Antibody Fv substitutions against an Aquificota FMN-binding protein

A lysine on a helix near the target's N-terminus sits between the antibody's heavy chain (HC) and light chain (LC), in contact with both. The target is a pyridoxamine 5'-phosphate oxidase-related FMN-binding protein from Aquificota. All structures and binding effects here are computed, not measured.

Target: MLNKNLMKLLNDLTPAVFATVDGDKPYLAFVSWLIAKDQNTLRVALSKNSKSVENVKNNPNVAISVFGPEIAATIYGKAEIIKNSIEDIPFGVSVLEVKVENVVDNLFPGATVKGTIPFEHTGNVQKALELDDKVLKALRS

Starting Fv: VH: EVQLVESGGGLVQPGGSLRLSCAASGFSISIYKIHWVRQAPGKGLEWVGLINLQNGRRIYDPKFQDRATISADNSKNTAYLQMNSLRAEDTAVYYCARDNVDPIDYWGQGTLVTVSS VL: DIQMTQSPSSLSASVGDRVTITCRASRDIGEFLNWYQQKPGKAPKVLIYYAEILHEGVPSRFSGSGSGTDYTLTISSLQPEDFATYYCLQDFRNPFTFGQGTKVEIK

In silico complex, binder last:
């Protein structure tokens, strides 16, 4: 189960590292469309054509490394594609649901994390923010 | 010491505009959300909106959407509330407040905006 | 919008009394419910977040409980400095919304 601090962090879109399995090898991708649906369920959105989505079709085991203020955690679980493509997003974005199996605290003594993974939109910022809103609505549905 | 100081309040005519400042010290606004909350004299608290400095999102209560703009200048560690088309019912003390994973925890002292006809 | 209905709107109590204030949301807010204290002429300050977690430095006589739509702030033994107005706030979904407030007055 996600603890209260992770629930607060993941109530809105949170950048993270999404790990999937490609045969016997790990595959890592940066994702920015991640929320907690509830204490046992994450939802993540990615390009439907991504390697991560392909990997999940073959092996549902995933991990999500997430950071926030005084938070460094890895969330392990099993992923399922619950929507192949979000309506109103023409380039194809899939929604995955992750059933949480285990949560590991990775914060180590003597250091702390100050915030989420920093990033910024560099192209058409208004359209990027509109896309984020559409994806968030689909993740919460 | 974490501090937020609002400024820019005062007397404004109906239909006018105002730009409020929220100067932060003791922390960087760049990793926080900054909220604006107001309180009419003798009334309760009313949320106006926020800016999330980590991702650039701005969110408003729909009743302010058309006439409020929340912005920030990271180099000055300052957030702003622009309000247009002011009415008498906009008379209030305006607070800024910060939020991170912990909820709205530190508030400024407030700045009074009076809109008189 | 999620409406927050706070009750009572005011109450009179004596030092040492147990005080209970309730807040009802118009929908399930998943324990994303915070409590604030405001004294006249001052900014609010947070007491409790995520329904039940005491903010650092808040006395243990304050406690929060609830789930779903119904939430409660309890002051186990009212002290002179606790005479104030109390607000709940939901931060589950935008727009964030406050309850109307509860004024706690000395009897």
């Amino acid at each position: 189960m996600l603890n209260k601090n992770l629930m607060k962090l993941l109530n809105d879109l949170t950048p993270a590292v999404f790990a999937t399995v490609d045969g016997d090898k790990p595959y890592l991708a940066f994702v920015s469309w991640l929320i907690a649906k509830d204490q046992n369920t994450l939802r993540v959105a990615l390009s439907k054509n991504s390697k991560s989505v392909e990997n999940v079709k073959n092996n549902p085991n995933v991990a999500i490394s997430v950071f926030g203020p005084e938070i460094a955690a890895t969330i392990y679980g099993k992923a399922e594609i619950i929507k192949n493509s979000i309506e109103d997003i023409p380039f194809g974005v899939s929604v995955l649901e992750v059933k949480v199996e285990n949560v590991v605290d990775n914060l180590f003594p003597g250091a702390t994390v100050k915030g989420t993974i920093p990033f910024e939109h560099t192209g058409n910022v208004q359209k990027a923010l509109e896309l984020d809103d559409k994806v968030l609505k689909a993740l919460r549905s | 010491e974490v501090q937020l100081v609002e400024s820019g309040g005062g007397l404004v005519q109906p239909g006018g505009s105002l730009r409020l400042s929220c100067a932060a010290s003791g922390f960087s606004i760049s990793i926080y959300k900054i909220h604006w909350v107001r309180q009419a004299p003798g009334k309760g608290l009313e949320w106006v909106g926020l800016i999330n400095l980590q991702n650039g999102r701005r969110i408003y209560d729909p009743k302010f959407q058309d006439r409020a703009t929340i912005s920030a200048d990271n180099s000055k560690n300052t957030a702003y509330l622009q309000m247009n088309s002011l009415r008498a019912e906009d008379t209030a003390v305006y607070y800024c407040a910060r939020d991170n994973v912990d909820p709205i925890d530190y508030w400024g002292q407030g700045t009074l905006v009076t809109v008189s006809s | 919008d999620i409406q927050m209905t706070q009750s009572p709107s005011s109450l009179s109590a004596s030092v040492g009394d147990r005080v209970t204030i309730t807040c009802r949301a118009s929908r399930d807010i998943g324990e994303f419910l915070n409590w604030y204290q405001q004294k006249p002429g001052k900014a609010p300050k947070v007491l409790i977040y995520y329904a039940e977690i005491l903010h650092e430095g808040v006395p243990s006589r304050f406690s929060g409980s609830g789930s779903g739509t119904d939430y409660t702030l309890t002051i186990s033994s009212l002290q002179p400095e606790d005479f104030a107005t109390y607000y709940c706030l939901q931060d589950f979904r935008n727009p964030f919304t406050f309850g109307q407030g509860t004024k706690v007055e000395i009897k």

Numbering is sequential along each chain, not by an antibody scheme. Binder residues carry HC or LC, and unprefixed residues, such as that lysine, Lys8, are the target's.

Trial 1. With LC Tyr50→Leu, the binder is predicted to bind far less tightly than the starting design. Either side chain at this CDR-L2 position rests against Lys4, but the contacts around Lys8 shift. It loses LC Tyr49 and trades its salt bridge with HC Asp102 for one with LC Asp91, a rearrangement that may explain the cost.

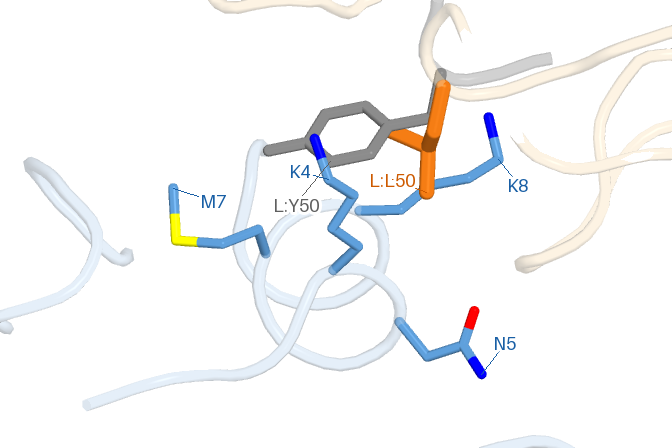
LC Tyr50→Leu, old side chain gray and new orange, with target Lys4, Asn5, Met7 and Lys8 in blue. Each close-up shows one of several predicted models, with close polar atoms joined by dashes; a bond that most other predictions lack is treated as absent in the text.

Trial 2. HC Ile31→Thr, binder against the target: essentially no predicted change from the running best. The smaller CDR-H1 side chain lets go of Lys114, and the HC Val101 contact with Ile71 and HC Asp102 bridge to Lys8 also lapse. These seem dispensable here. The starting design stays.

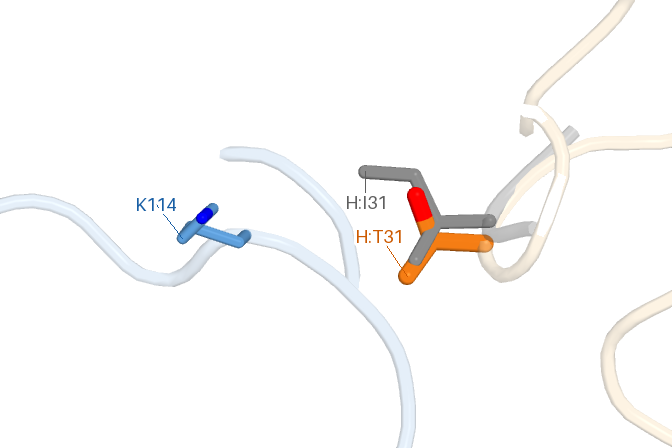
HC Ile31→Thr with target Lys114.

Trial 3. Against the target, the LC Tyr49→Pro form is predicted to perform far worse than the running best. This framework tyrosine lies against Lys8, and the variant yields no reliable pose. Proline removes both the aromatic ring and a backbone NH, possibly distorting the base of CDR-L2.

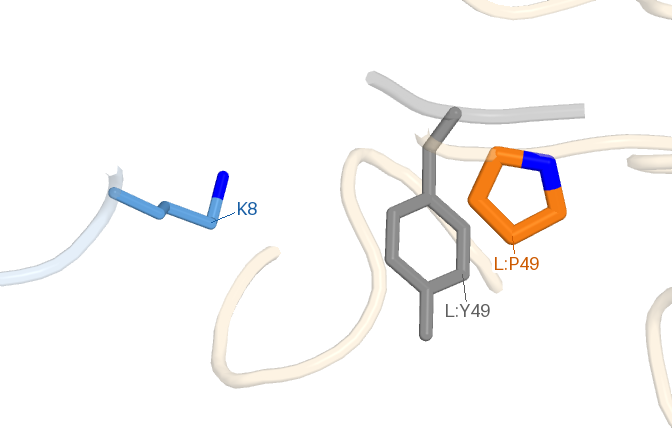
LC Tyr49→Pro with target Lys8.

Trial 4. Think of LC Gly30→Met as a predicted upgrade to binding. Glycine in CDR-L1 makes no lasting contact, whereas methionine reaches Asp38 on a target strand. The added surface plausibly accounts for the gain, although HC Ile31 slips off Lys114. This becomes the running best.

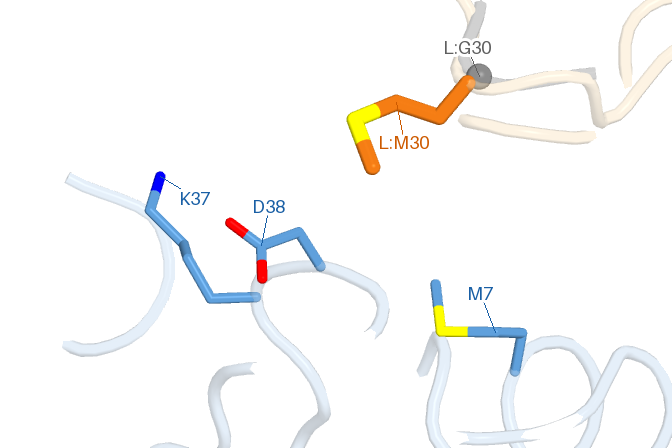
LC Gly30→Met with target Met7, Lys37 and Asp38.

Trial 5. The variant with LC Phe32→Ile, LC Tyr50→Phe and LC Ile53→Phe is expected to bind far less tightly than the running best. Beforehand, LC Phe32 covers Met7, Lys8 and Asn11, LC Tyr50 meets Lys4 and Lys8, and LC Ile53 meets Lys4. Reshaping this helix-facing surface leaves no dependable pose, and no single substitution can be blamed.

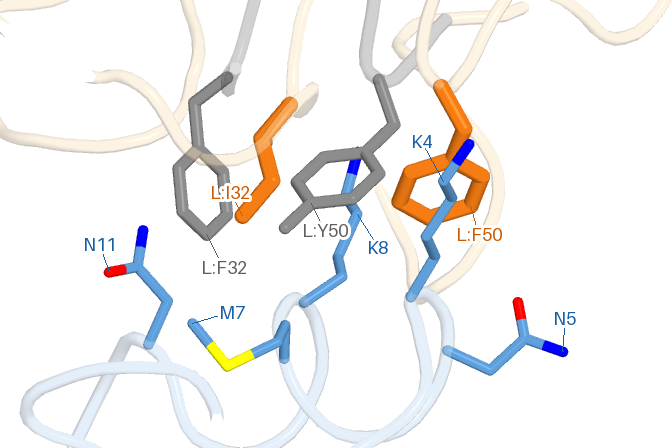
LC Tyr50→Phe and LC Phe32→Ile with target Lys4, Met7, Lys8 and Asn11.

Trial 6. HC Pro103→Leu within CDR-H3 strongly disfavors predicted binding. Both residues only graze Lys8, so the effect looks indirect. The backbone hydrogen bond to Lys8 passes from HC Val101 to HC Asp102, and HC Val101 leaves Leu9. Without proline's constraint, this loop may settle less snugly.

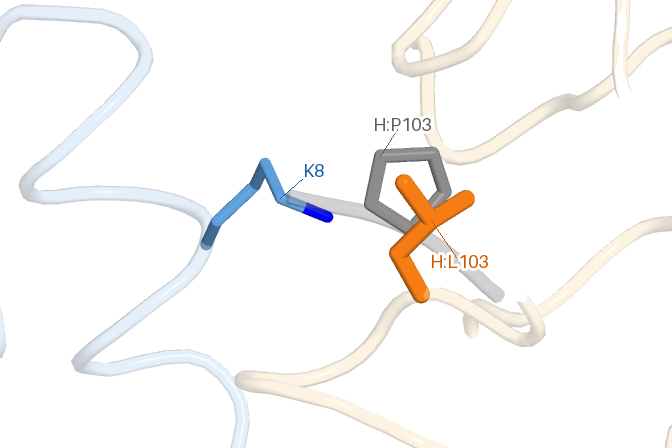
HC Pro103→Leu with target Lys8.

Trial 7. With HC Pro103→Tyr, LC Ile53→Lys and LC Phe92→Tyr, the binder is predicted to bind far less tightly. The original residues respectively skim Lys8, touch Lys4 and form a backbone hydrogen bond to Asn11. A new lysine beside Lys4 could be repelled, but the pose is too uncertain to identify a cause.

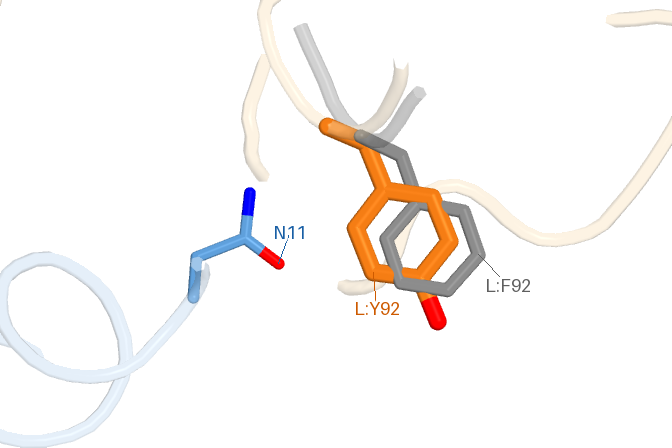
LC Phe92→Tyr with target Asn11.

Trial 8. LC Tyr50→Asn, binder against the target: a large predicted regression. Asparagine stays against Lys4 and adds a backbone hydrogen bond to it, but no longer reaches Lys8. That lysine also loses LC Tyr49 and its hydrogen bond with HC Val101. As with leucine here, disturbance around Lys8 is a plausible cause.

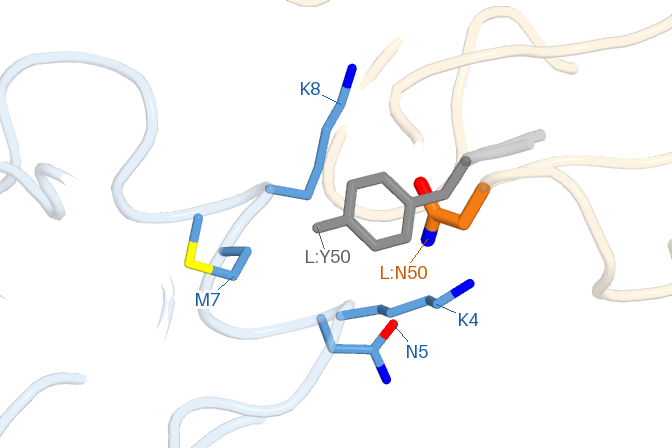
LC Tyr50→Asn with target Lys4, Asn5, Met7 and Lys8.

Trial 9. Against the target, the HC Arg57→Glu form is computed to perform worse than the running best. The CDR-H2 arginine forms a salt bridge with Asp133, while glutamate merely brushes Leu129. An acid probably suits this acidic patch poorly, and a new bridge from HC Lys33 to Asp12 does not make up the loss.

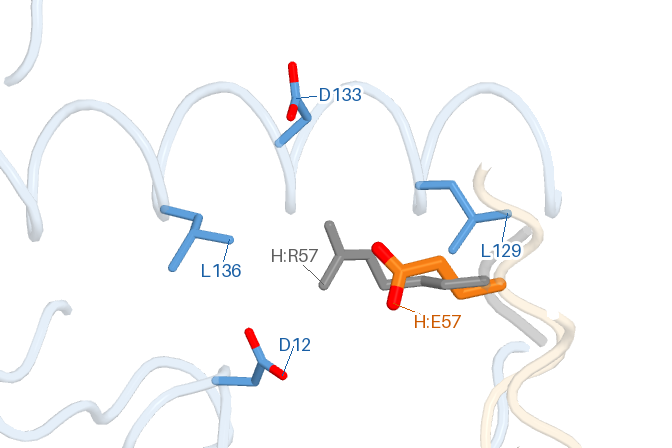
HC Arg57→Glu with target Asp12, Leu129, Asp133 and Leu136.

Trial 10. Think of LC Arg93→Lys as a large downgrade to predicted binding. The CDR-L3 arginine hydrogen-bonds to Asn11 and lies against Arg140 despite their like charges. Lysine keeps the charge, yet the complex cannot be placed reliably. The flat guanidinium group, able to stack and donate hydrogen bonds, may be what matters.

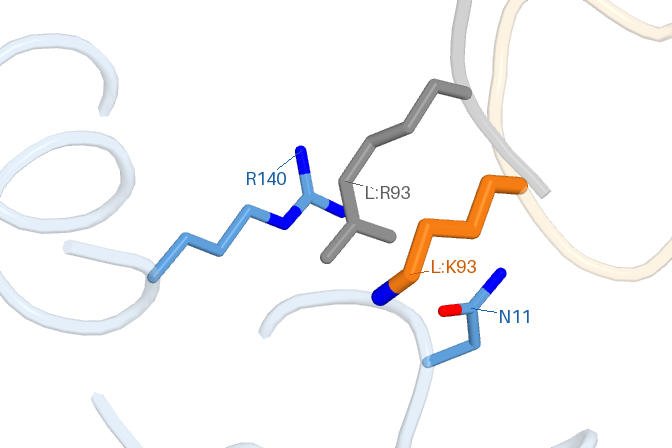
LC Arg93→Lys with target Asn11 and Arg140.

Trial 11. The variant with HC Asp102→Tyr, LC Tyr50→Met and LC Glu52→Asp is expected to bind more tightly than the running best. HC Asp102 by now only skims Lys8, whereas the tyrosine hydrogen-bonds to Glu70. LC Met50 keeps the Lys4 contact and adds a backbone hydrogen bond, and LC Asp52 retains the salt bridge to Lys4. Lys8 loses contact with LC positions 49 and 50 and its hydrogen bond with HC Val101, as in trial 8, so other gains may offset such losses. The credit cannot be divided, and all three substitutions carry forward.

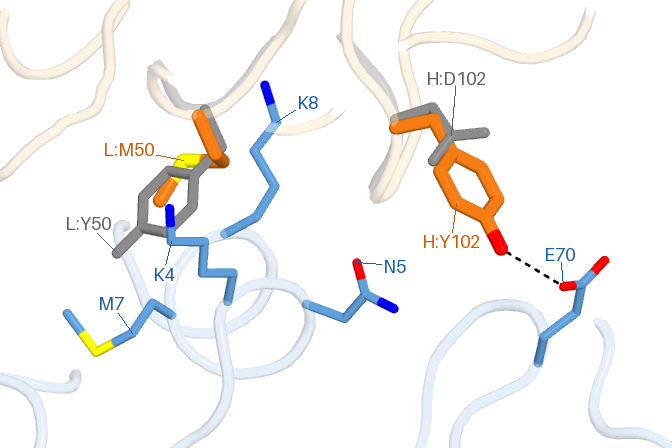
LC Tyr50→Met and HC Asp102→Tyr with target Lys4, Lys8 and Glu70.

Trial 12. HC Ile31→Asp within CDR-H1 has a roughly neutral influence on predicted binding. The isoleucine is back against Lys114 in the running best. Aspartate forms no steady contact despite its complementary charge, and HC Gln54 loses its hydrogen bond to Thr116. As with threonine, the position seems peripheral. Isoleucine stays.

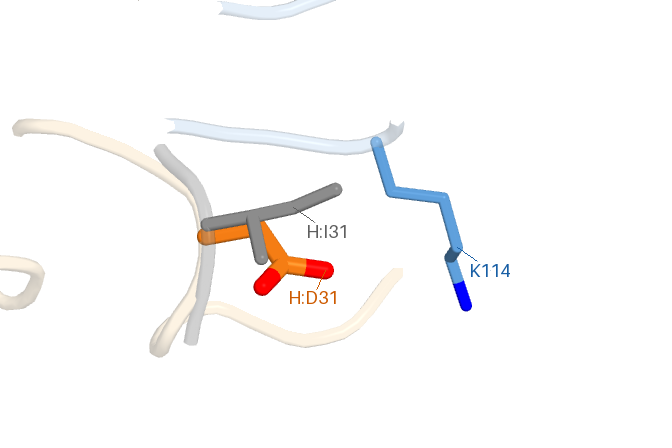
HC Ile31→Asp with target Lys114.

Trial 13. With HC Asn55→Leu, HC Val101→Met and LC Phe92→Tyr, the binder is predicted to bind less tightly. HC Leu55 settles against Pro15 and Phe119, where asparagine only grazes Leu13 and Phe119, and HC Gln54 gains a backbone hydrogen bond with Phe119. LC Tyr92 preserves the bond to Asn11. HC Met101, however, keeps Pro69 and gains Leu9 while dropping Asn5, Lys8 and Ile71, and HC Tyr102 parts from Glu70. The CDR-H3 losses may outweigh the CDR-H2 gains, though no substitution is isolated.

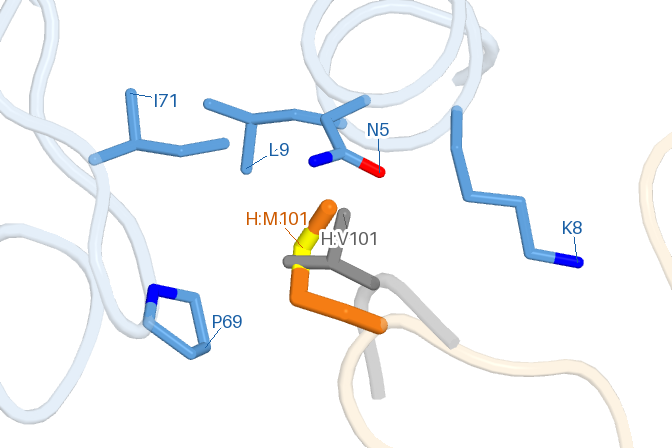
HC Val101→Met with target Asn5, Lys8, Leu9, Pro69 and Ile71.

Trial 14. HC Pro103→Leu, binder against the target: a predicted improvement on the running best. Leucine, like proline, hardly meets Lys8. Its neighbor HC Tyr102 now gains contact with Asn5, a backbone hydrogen bond to Lys8 and a hydrogen bond to the Pro69 backbone. Meanwhile HC Arg57 loses Asp12, HC Asn100 loses Pro69 and HC Val101 loses Lys8. The reversal from trial 6 suggests that freeing the loop pays once there is a tyrosine to seat, although the LC also differs. The substitution is kept.

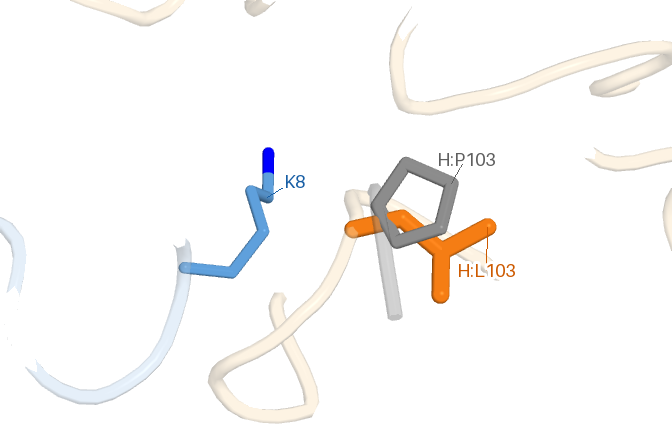
HC Pro103→Leu with target Lys8.

Trial 15. Against the target, the form with HC Gln54→Met, LC Met30→Gln and LC Arg93→Tyr is predicted to perform worse than the running best. LC Gln30 holds Asp38 and adds a hydrogen bond to the Lys37 backbone. HC Met54 forfeits the hydrogen bond to Thr116, LC Tyr93 leaves Asn11 and Arg140, and LC Tyr49 loses its bond to Asn5. New Asn11 contacts from LC Asp91 and LC Phe92, and a restored HC Arg57 bridge to Asp12, apparently fail to compensate.

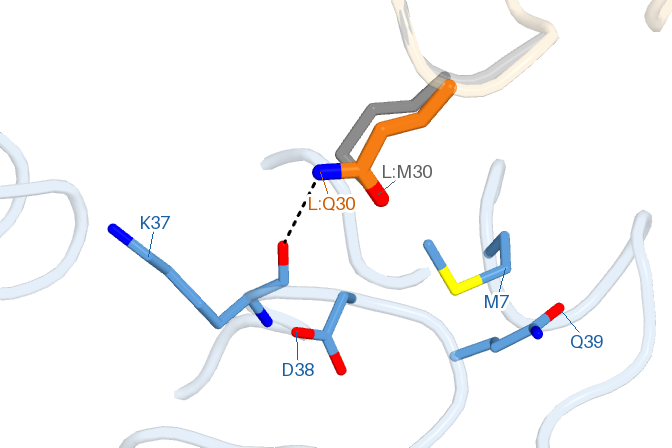
LC Met30→Gln with target Met7, Lys37, Asp38 and Gln39.

Trial 16. Think of HC Gln54→Asn, HC Tyr102→Met and LC Phe32→Trp together as a large predicted downgrade. The shorter HC Asn54 misses Thr116. HC Met102 makes broad contact but lacks tyrosine's hydrogen bond to the Pro69 backbone, and HC Val101 cedes Pro69 to HC Asn100. The bulkier LC Trp32 loses Met7, while LC Met30 comes off Asp38. Any of these could contribute.

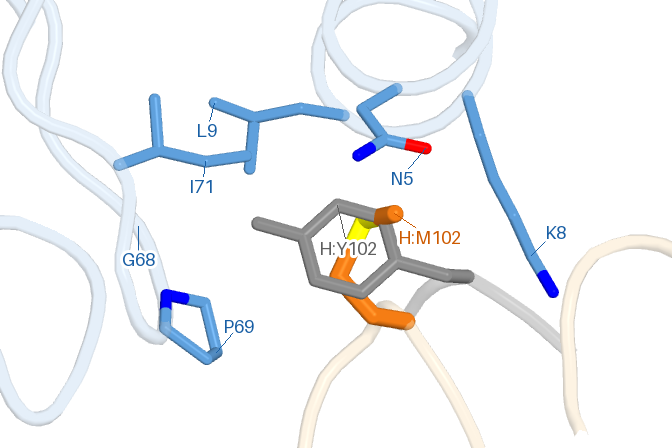
HC Tyr102→Met with target Asn5, Lys8, Leu9, Pro69 and Ile71.

The overall best is the trial 14 design, carrying LC Gly30→Met, LC Tyr50→Met, LC Glu52→Asp, HC Asp102→Tyr and HC Pro103→Leu. It is predicted to bind far better than the start, with a confidently modelled interface.

Final Fv: VH: EVQLVESGGGLVQPGGSLRLSCAASGFSISIYKIHWVRQAPGKGLEWVGLINLQNGRRIYDPKFQDRATISADNSKNTAYLQMNSLRAEDTAVYYCARDNVYLIDYWGQGTLVTVSS VL: DIQMTQSPSSLSASVGDRVTITCRASRDIMEFLNWYQQKPGKAPKVLIYMADILHEGVPSRFSGSGSGTDYTLTISSLQPEDFATYYCLQDFRNPFTFGQGTKVEIK

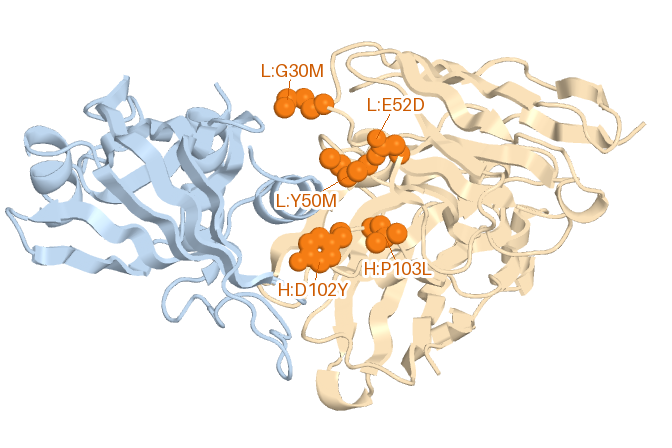
The final complex, target pale blue and binder pale orange, with side chains that differ from the start as orange spheres.

The predictions favor a binder that wraps the target's N-terminal helix and reaches the adjacent Pro69 loop. Acids meet the lysines, with LC Glu31 and LC Asp52 at Lys4 and LC Asp91 at Lys8, while LC Phe32, LC Met50 and LC Ile53 supply nonpolar cover. In CDR-H3, the favored combination is a compact HC Val101 against Leu9 and Pro69, an aromatic hydrogen-bond donor in HC Tyr102, and leucine at HC 103, which helps only after the trial 11 substitutions.

Around that core, the predictions favor a long side chain at LC 30 to reach Asp38, arginine at HC 57 for Asp133, and arginine at LC 93 for Asn11 and Arg140. HC 31 tolerates threonine or aspartate. They disfavor proline at LC 49, leucine or asparagine at LC 50, an acid at HC 57, and even the charge-preserving lysine at LC 93.